# Reading a minibinder interface on an OmpH family protein

A tyrosine surrounded by isoleucines marks the binding site on our target, an OmpH family outer membrane protein from Bacteroidota. Facing it is a three-helix minibinder of 92 residues. All structures and binding effects described here are computed, and none has been measured.

Target sequence: MKKLILFAAICFSLTALGQSNKEDIDFIQSIYGKEKKIIAADFIQVEDAKKDAFWKLYDEYETKRKELGKKRIALLEQYAREYNNMDDATTTKIIKDIAALGLQTDKLISTYHAKMQKAGGAKPAAQFFQLEVYFLSVIRVAIMESIPFIGELK

Starting binder: MSISSDELDKQVAAGILSGMIQIAFLAIQRAIKRIKDNGGDDEEDEKLFKKIDALLDFVEELLDLLEDYDPEKAERFREIAEELREIAEELR

Predicted complex (target, then binder):
Amino acid sequence: MKKLILFAAICFSLTALGQSNKEDIDFIQSIYGKEKKIIAADFIQVEDAKKDAFWKLYDEYETKRKELGKKRIALLEQYAREYNNMDDATTTKIIKDIAALGLQTDKLISTYHAKMQKAGGAKPAAQFFQLEVYFLSVIRVAIMESIPFIGELK
Amino acid sequence: MSISSDELDKQVAAGILSGMIQIAFLAIQRAIKRIKDNGGDDEEDEKLFKKIDALLDFVEELLDLLEDYDPEKAERFREIAEELREIAEELR
Repeated sequence: MKKLILFAAICFSLTALGQSNKEDIDFIQSIYGKEKKIIAADFIQVEDAKKDAFWKLYDEYETKRKELGKKRIALLEQYAREYNNMDDATTTKIIKDIAALGLQTDKLISTYHAKMQKAGGAKPAAQFFQLEVYFLSVIRVAIMESIPFIGELK
Repeated sequence: MSISSDELDKQVAAGILSGMIQIAFLAIQRAIKRIKDNGGDDEEDEKLFKKIDALLDFVEELLDLLEDYDPEKAERFREIAEELREIAEELR
């Protein structure tokens, strides 16, 4: 029921304010974060004594992941804005920025894997690592399947 | 064939929604497999069915949004969601 209320708010925002797509996408990312943690809690098996420390680190990770998610959305908006006017310099810059964001994202996962291993043990940390890489991969593929490559339409 | 910035923004939203739906499908499929593997543990199975119901409701809300951006893909995902719902109902 809480999910339906949040979903209704998203639907209203998306239909009423076309210019607020960025804010609506950010809100969708927040709702995704809540569902993601529910899924993660089913996959990651943490000993009771270590749960508080482990899941505190997960919440810290999620705060930082959402910041990188905002950067990803900003880059995708730039991609959309510049798609039909990409000269060599613009093309080079946007790919460089996408690549840099990818490195930052992988580094964040790796950093928090190490912290979670200390707090919760090797197996829960591995489950976190593999699950986050899986989620990231699914989202990346879904986005790339939905938009044209540079130069594909012309 | 050119594409507008507004149309690309819609395609980005559709991509994000599609990814979220696919992740929810994985979670549903895993819950179904766990129910099949449990051999009649009624308490754990009841919790898993509640999770499946919640995830299917979440998927339905994402599909209603996706329909505005990519109705063909929304229809295809809706068929998958209905198949998963039917499998879950048969297991109850």

That tyrosine, target Tyr32, meets Met20 and Ile23 on the binder's first helix. Each mutant is built from the incumbent, the best design so far, and compared with it. Substitutions always refer to the binder.

## p.Ala27Val

What does a branched side chain do at this helix 1 position?

Result: Predicted affinity is about the same. Valine rests against target Ile39, as alanine does. Binder Ala13 and Leu65 pick up target Ile25 and Phe27, respectively, but the starting design remains the incumbent.

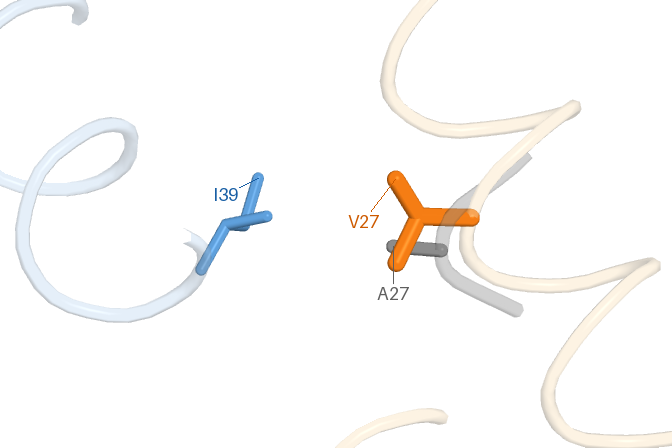
The p.Ala27Val site beside target Ile39, with the old side chain gray, the new one orange and the target blue. In every panel, a dashed line is a polar contact in that particular model; the text follows the consensus of the predictions, so the two can differ.

## p.Arg30Gly

Does removing an arginine side chain from helix 1 matter?

Result: The prediction hardly moves, and the incumbent stays. Arg30 only grazes target Phe43, and glycine makes no lasting contact. Nearby, binder Arg34 gains a salt bridge to target Asp42.

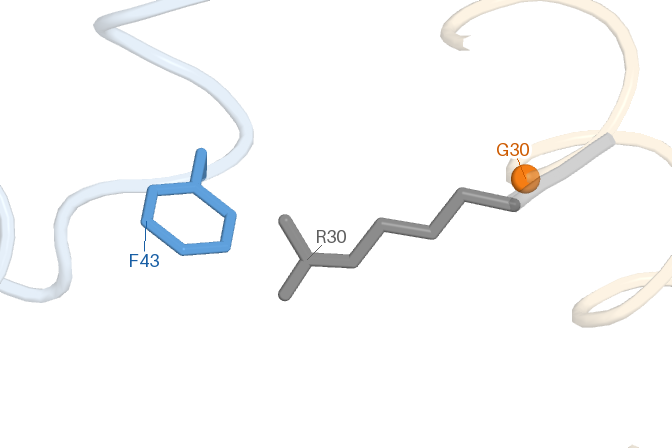
A close-up of p.Arg30Gly with target Phe43.

## p.Ser2Leu

How does a hydrophobic residue fare in the opening loop?

Result: It ties in silico, so serine stays. Ser2 has no stable partner, whereas leucine lies against target Leu153 and Lys154, and binder Gln11 meets target Ser146. Extra contacts need not raise predicted affinity.

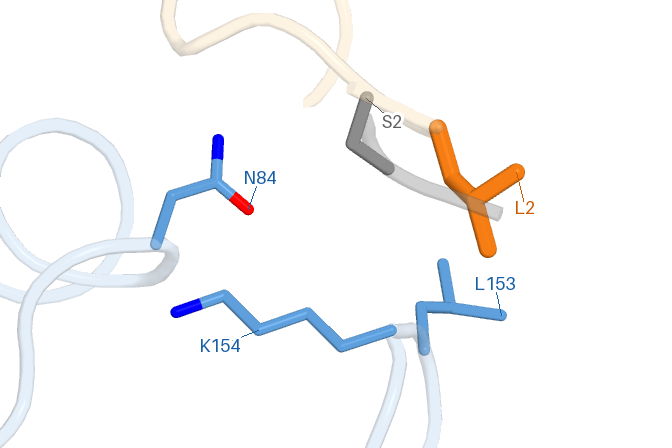
The p.Ser2Leu site with target Asn84, Leu153 and Lys154.

## p.Gly15Met

What happens when flexible methionine replaces a glycine in helix 1?

Result: The mutant comes out far behind in the prediction and is dropped. Gly15 lightly brushes target Ala142, Ile143 and Ser146; with methionine, the binder cannot be placed reliably. The helices may approach too closely here to admit the side chain.

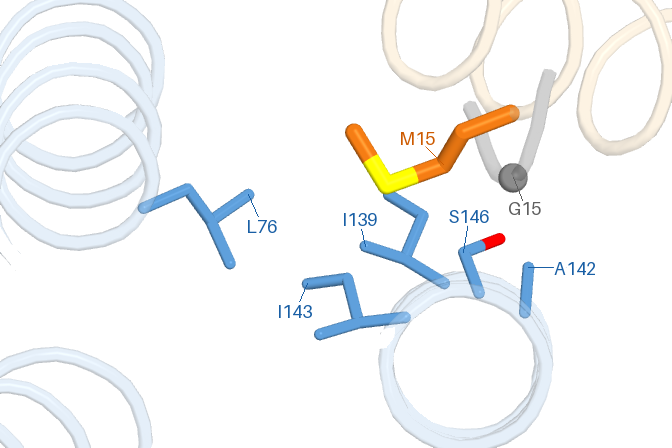
The p.Gly15Met site among target Leu76, Ile139, Ala142, Ile143 and Ser146.

## p.Lys73Gly

What follows from trading a helix 3 lysine for glycine?

Result: Predicted binding is essentially unchanged, and the incumbent holds. Lys73 only skims target Ser146, so glycine, with no regular contact, probably gives up little.

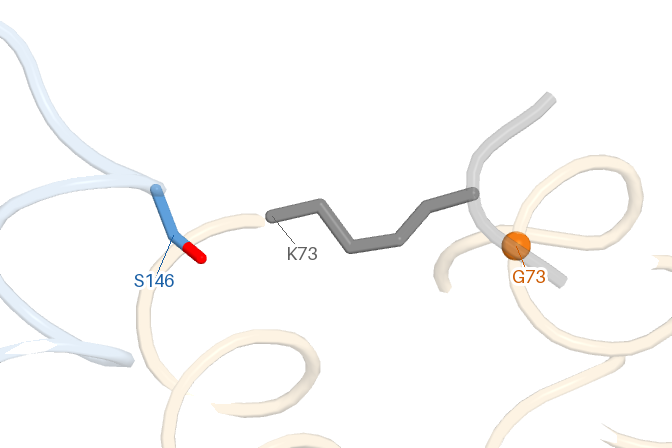
A view of p.Lys73Gly beside target Ser146.

## p.Gly15Glu

How does a negative charge fare at position 15?

Result: It brings a large predicted loss and is discarded. Glycine's light touch on the target helix gives way to an uncertain binding arrangement. Glutamate and methionine differ in polarity, which suggests that their shared bulk is the problem.

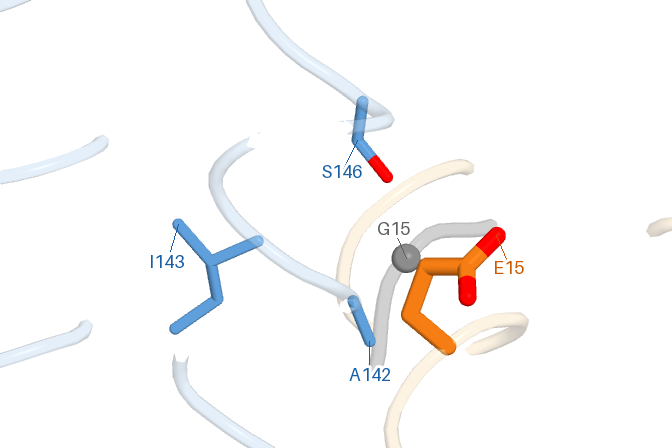
The p.Gly15Glu site with target Ala142, Ile143 and Ser146.

## p.Gly15Tyr

What about an aromatic ring at the same position?

Result: Predicted affinity is far lower, so glycine stays. Again, no dependable complex emerges. A ring plausibly needs much more room than glycine occupies beside target Ala142 and Ile143.

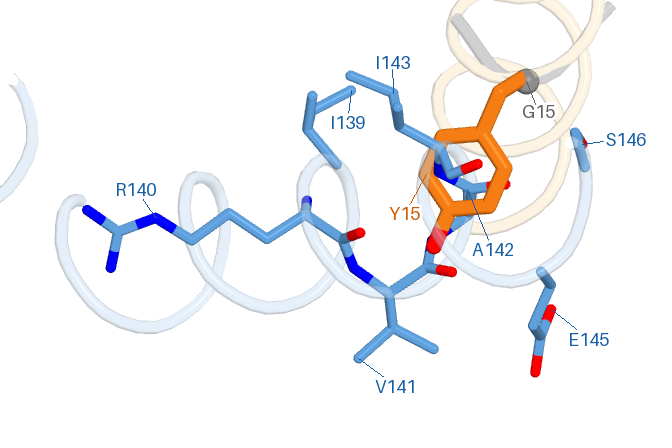
The p.Gly15Tyr mutant laid onto the incumbent's pose, near target residues including Ile139, Ala142, Ile143 and Ser146.

## p.Arg34Glu

What does reversing a charge late in helix 1 do?

Result: The two designs are about level in the prediction, and arginine is retained. Arg34 makes only glancing contact with target Asp42 in the incumbent, so there may be little to lose. Glutamate finds no stable partner, while binder Leu8 adds contact with target Ile147.

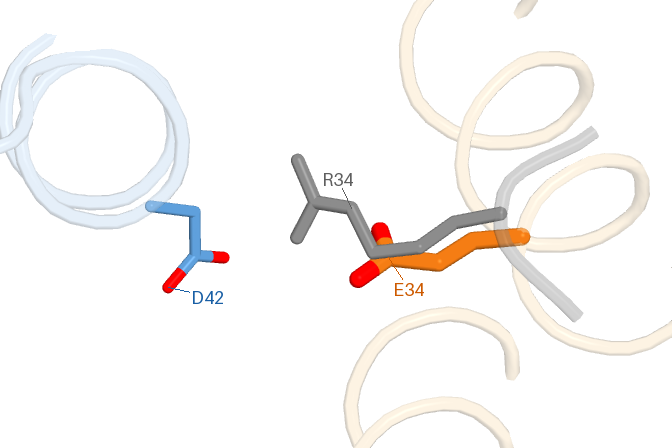
A close-up of p.Arg34Glu with target Asp42.

## p.Asp68Lys

And a reversal from negative to positive in helix 2?

Result: This is a predicted gain, and the mutant becomes the incumbent. Asp68 has no consistent contact, but lysine forms a salt bridge with target Asp24 and a hydrogen bond with target Ser20. Offering an opposite charge to that acid is the likely benefit. Binder Gln11 also meets target Ser146, and binder Leu65 meets target Phe27.

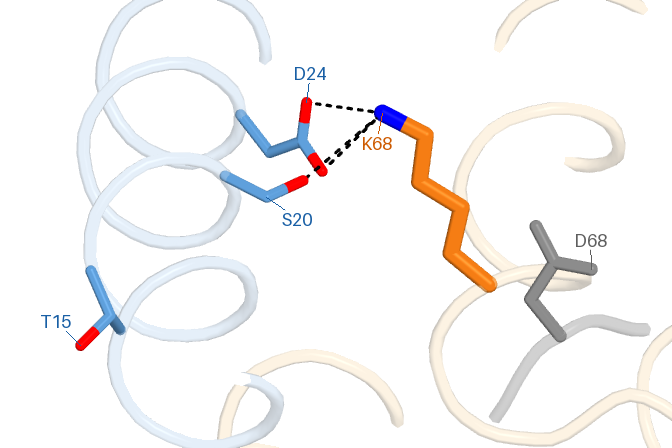
The p.Asp68Lys site with target Thr15, Ser20 and Asp24.

## p.Gly15Ile

With Lys68 in place, how does branched isoleucine do at position 15?

Result: It underperforms by a wide margin in silico and is set aside. The binder's placement becomes uncertain, consistent with crowding where glycine just clears the target helix.

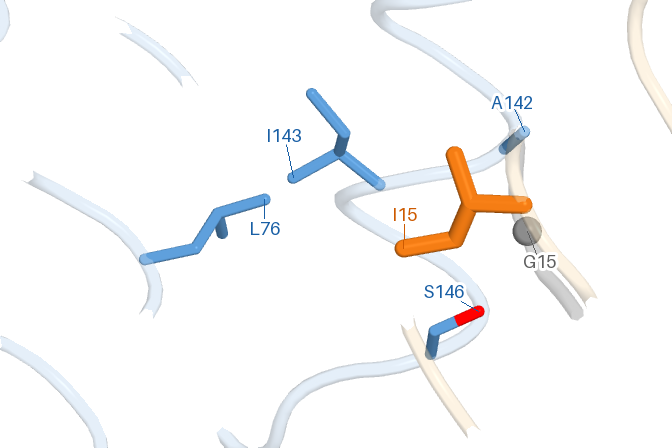
The p.Gly15Ile site among target Leu76, Ala142, Ile143 and Ser146.

## p.Ile3His

What if histidine replaces isoleucine in the opening loop?

Result: The substitution is predicted to weaken binding and is not kept. Ile3 nestles against target Tyr83 and Leu153 and makes a backbone hydrogen bond to target Asn84. Histidine retains only Leu153, perhaps because its flat, polar ring seats the loop less well. A salt bridge gained between binder Arg34 and target Asp42 does not compensate.

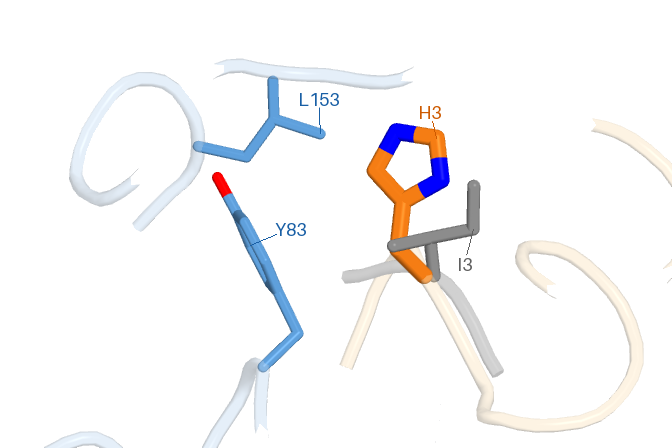
A view of p.Ile3His with target Tyr83 and Leu153.

## p.Leu62Phe

How does swapping a helix 2 leucine for an aromatic residue play out?

Result: The mutant comes out ahead in the prediction and takes over as incumbent. Leucine scarcely reaches target Ile31, whereas phenylalanine presses against both Ile31 and Tyr32, apparently filling this hydrophobic patch better.

Other contacts shift too. Binder Ala24 gains a backbone hydrogen bond to target Glu35, binder Arg34 pairs with target Asp42, and binder Lys51 meets target Ile38. Packing is lost between binder Arg30 and target Phe43, and between binder Tyr69 and target Asn21 and Asp24.

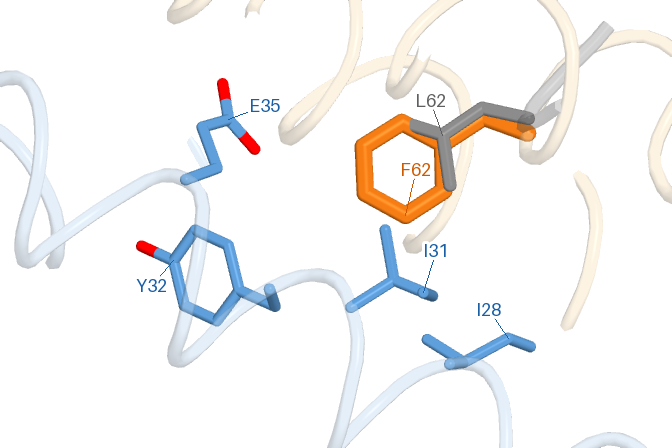
The p.Leu62Phe site with target Ile28, Ile31, Tyr32 and Glu35.

## p.Leu26Asn

What does a polar amide do in place of a helix 1 leucine?

Result: Predicted affinity is higher, and Asn26 is carried forward. Leucine leans on target Tyr134, while asparagine hydrogen-bonds to it. Tyrosine offers a hydroxyl as well as a ring, and a polar partner seems to suit it here. Binder Ile16 also gains contact with target Ile73.

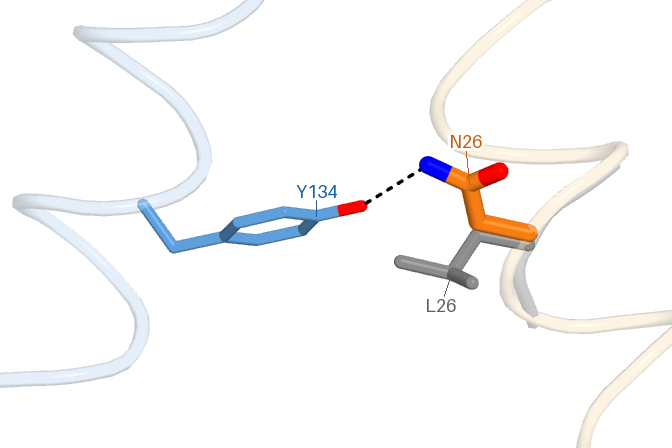
A close-up of p.Leu26Asn with target Tyr134.

## p.Tyr69His

Does a smaller ring at this helix 2 position change anything?

Result: There is no clear predicted difference, so tyrosine stays. Tyr69 hydrogen-bonds to target Asn21 and Asp24, while histidine merely brushes Asp24. The contacts do not explain why losing those bonds costs so little.

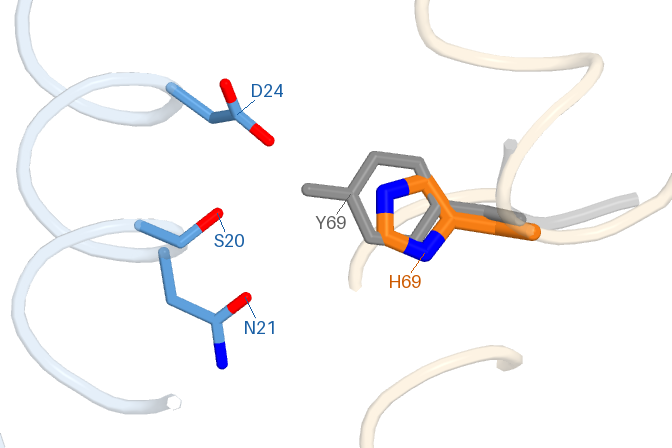
The p.Tyr69His site with target Ser20, Asn21 and Asp24.

## p.Phe58His

How does histidine compare with phenylalanine midway along helix 2?

Result: It is a draw in silico, and the incumbent stands. Histidine keeps phenylalanine's contacts with target Ile31, Lys34 and Glu35 but loses Ile38. Binder Glu61 gains contact with target Ile31, which may offset the loss.

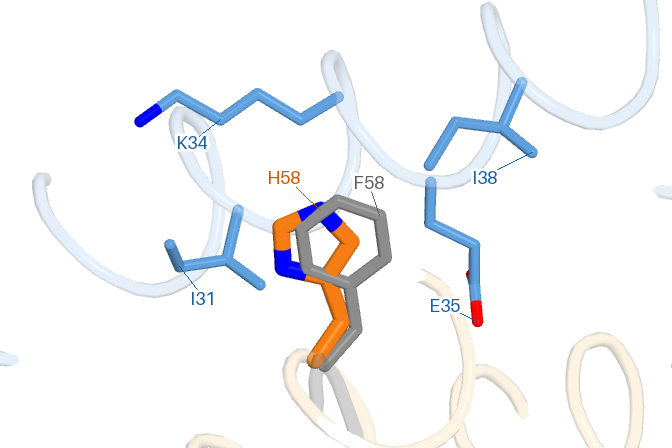
A view of p.Phe58His with target Ile31, Lys34, Glu35 and Ile38.

## p.Ala13Tyr

What happens when a small helix 1 alanine becomes tyrosine?

Result: The mutant outperforms the incumbent in silico and replaces it. Ala13 has no persistent contact, but tyrosine lies against target Ile25, Ile28 and Glu77 and hydrogen-bonds to Glu77. A ring with a polar tip appears to match this mixed surface. The predicted gain comes even though binder Asp9 now sits near the like charge of target Glu77.

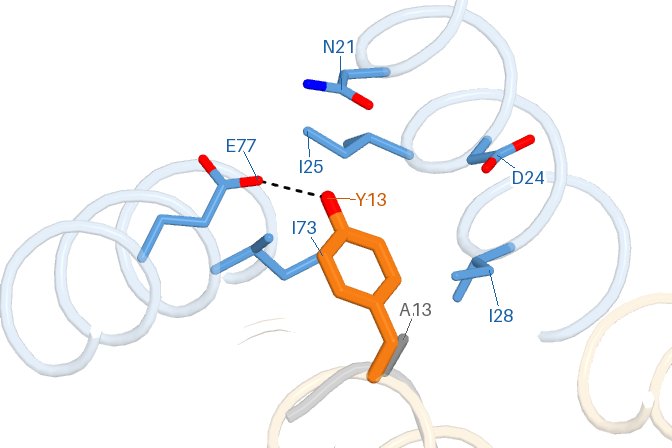
The p.Ala13Tyr site with target residues including Ile25, Ile28, Ile73 and Glu77.

## p.Ala13Tyr/p.Leu26Asn/p.Leu62Phe/p.Asp68Lys

The best design overall carries these four substitutions. It comes out far ahead of the start in the prediction, with a confidently modelled interface.

Final binder: MSISSDELDKQVYAGILSGMIQIAFNAIQRAIKRIKDNGGDDEEDEKLFKKIDALLDFVEEFLDLLEKYDPEKAERFREIAEELREIAEELR

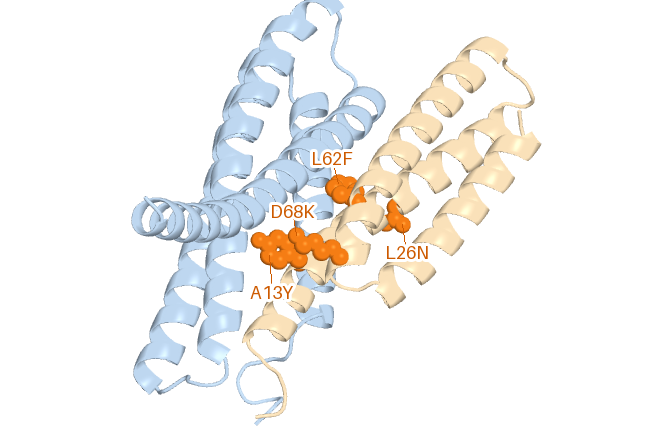
The whole final complex, with the target pale blue, the binder pale orange and the substituted side chains as orange spheres.

## What this target wants from a binder

The predictions favor a hydrophobic core along binder helix 1: Leu8, Val12, Ile16, Met20 and Ile23 cover a target surface that includes Tyr32, Leu76, Tyr83, Ile139 and Ile143. In the binder's opening loop, isoleucine is preferred to histidine at position 3. Aromatic side chains are favored at binder position 62, against target Ile31 and Tyr32, and at position 13, where tyrosine also bonds to target Glu77.

Around that core, the models reward matched polar partners: binder Asn26 for target Tyr134, and positive binder Lys68 for target Asp24. The substitutions tried at binder positions 2, 27, 30, 34, 58, 69 and 73 make little predicted difference, even where contacts change.

Above all, the predictions favor keeping glycine at binder position 15 and avoiding bulk opposite target Ala142, Ile143 and Ser146. Methionine, glutamate, tyrosine and isoleucine each bring a large predicted loss there.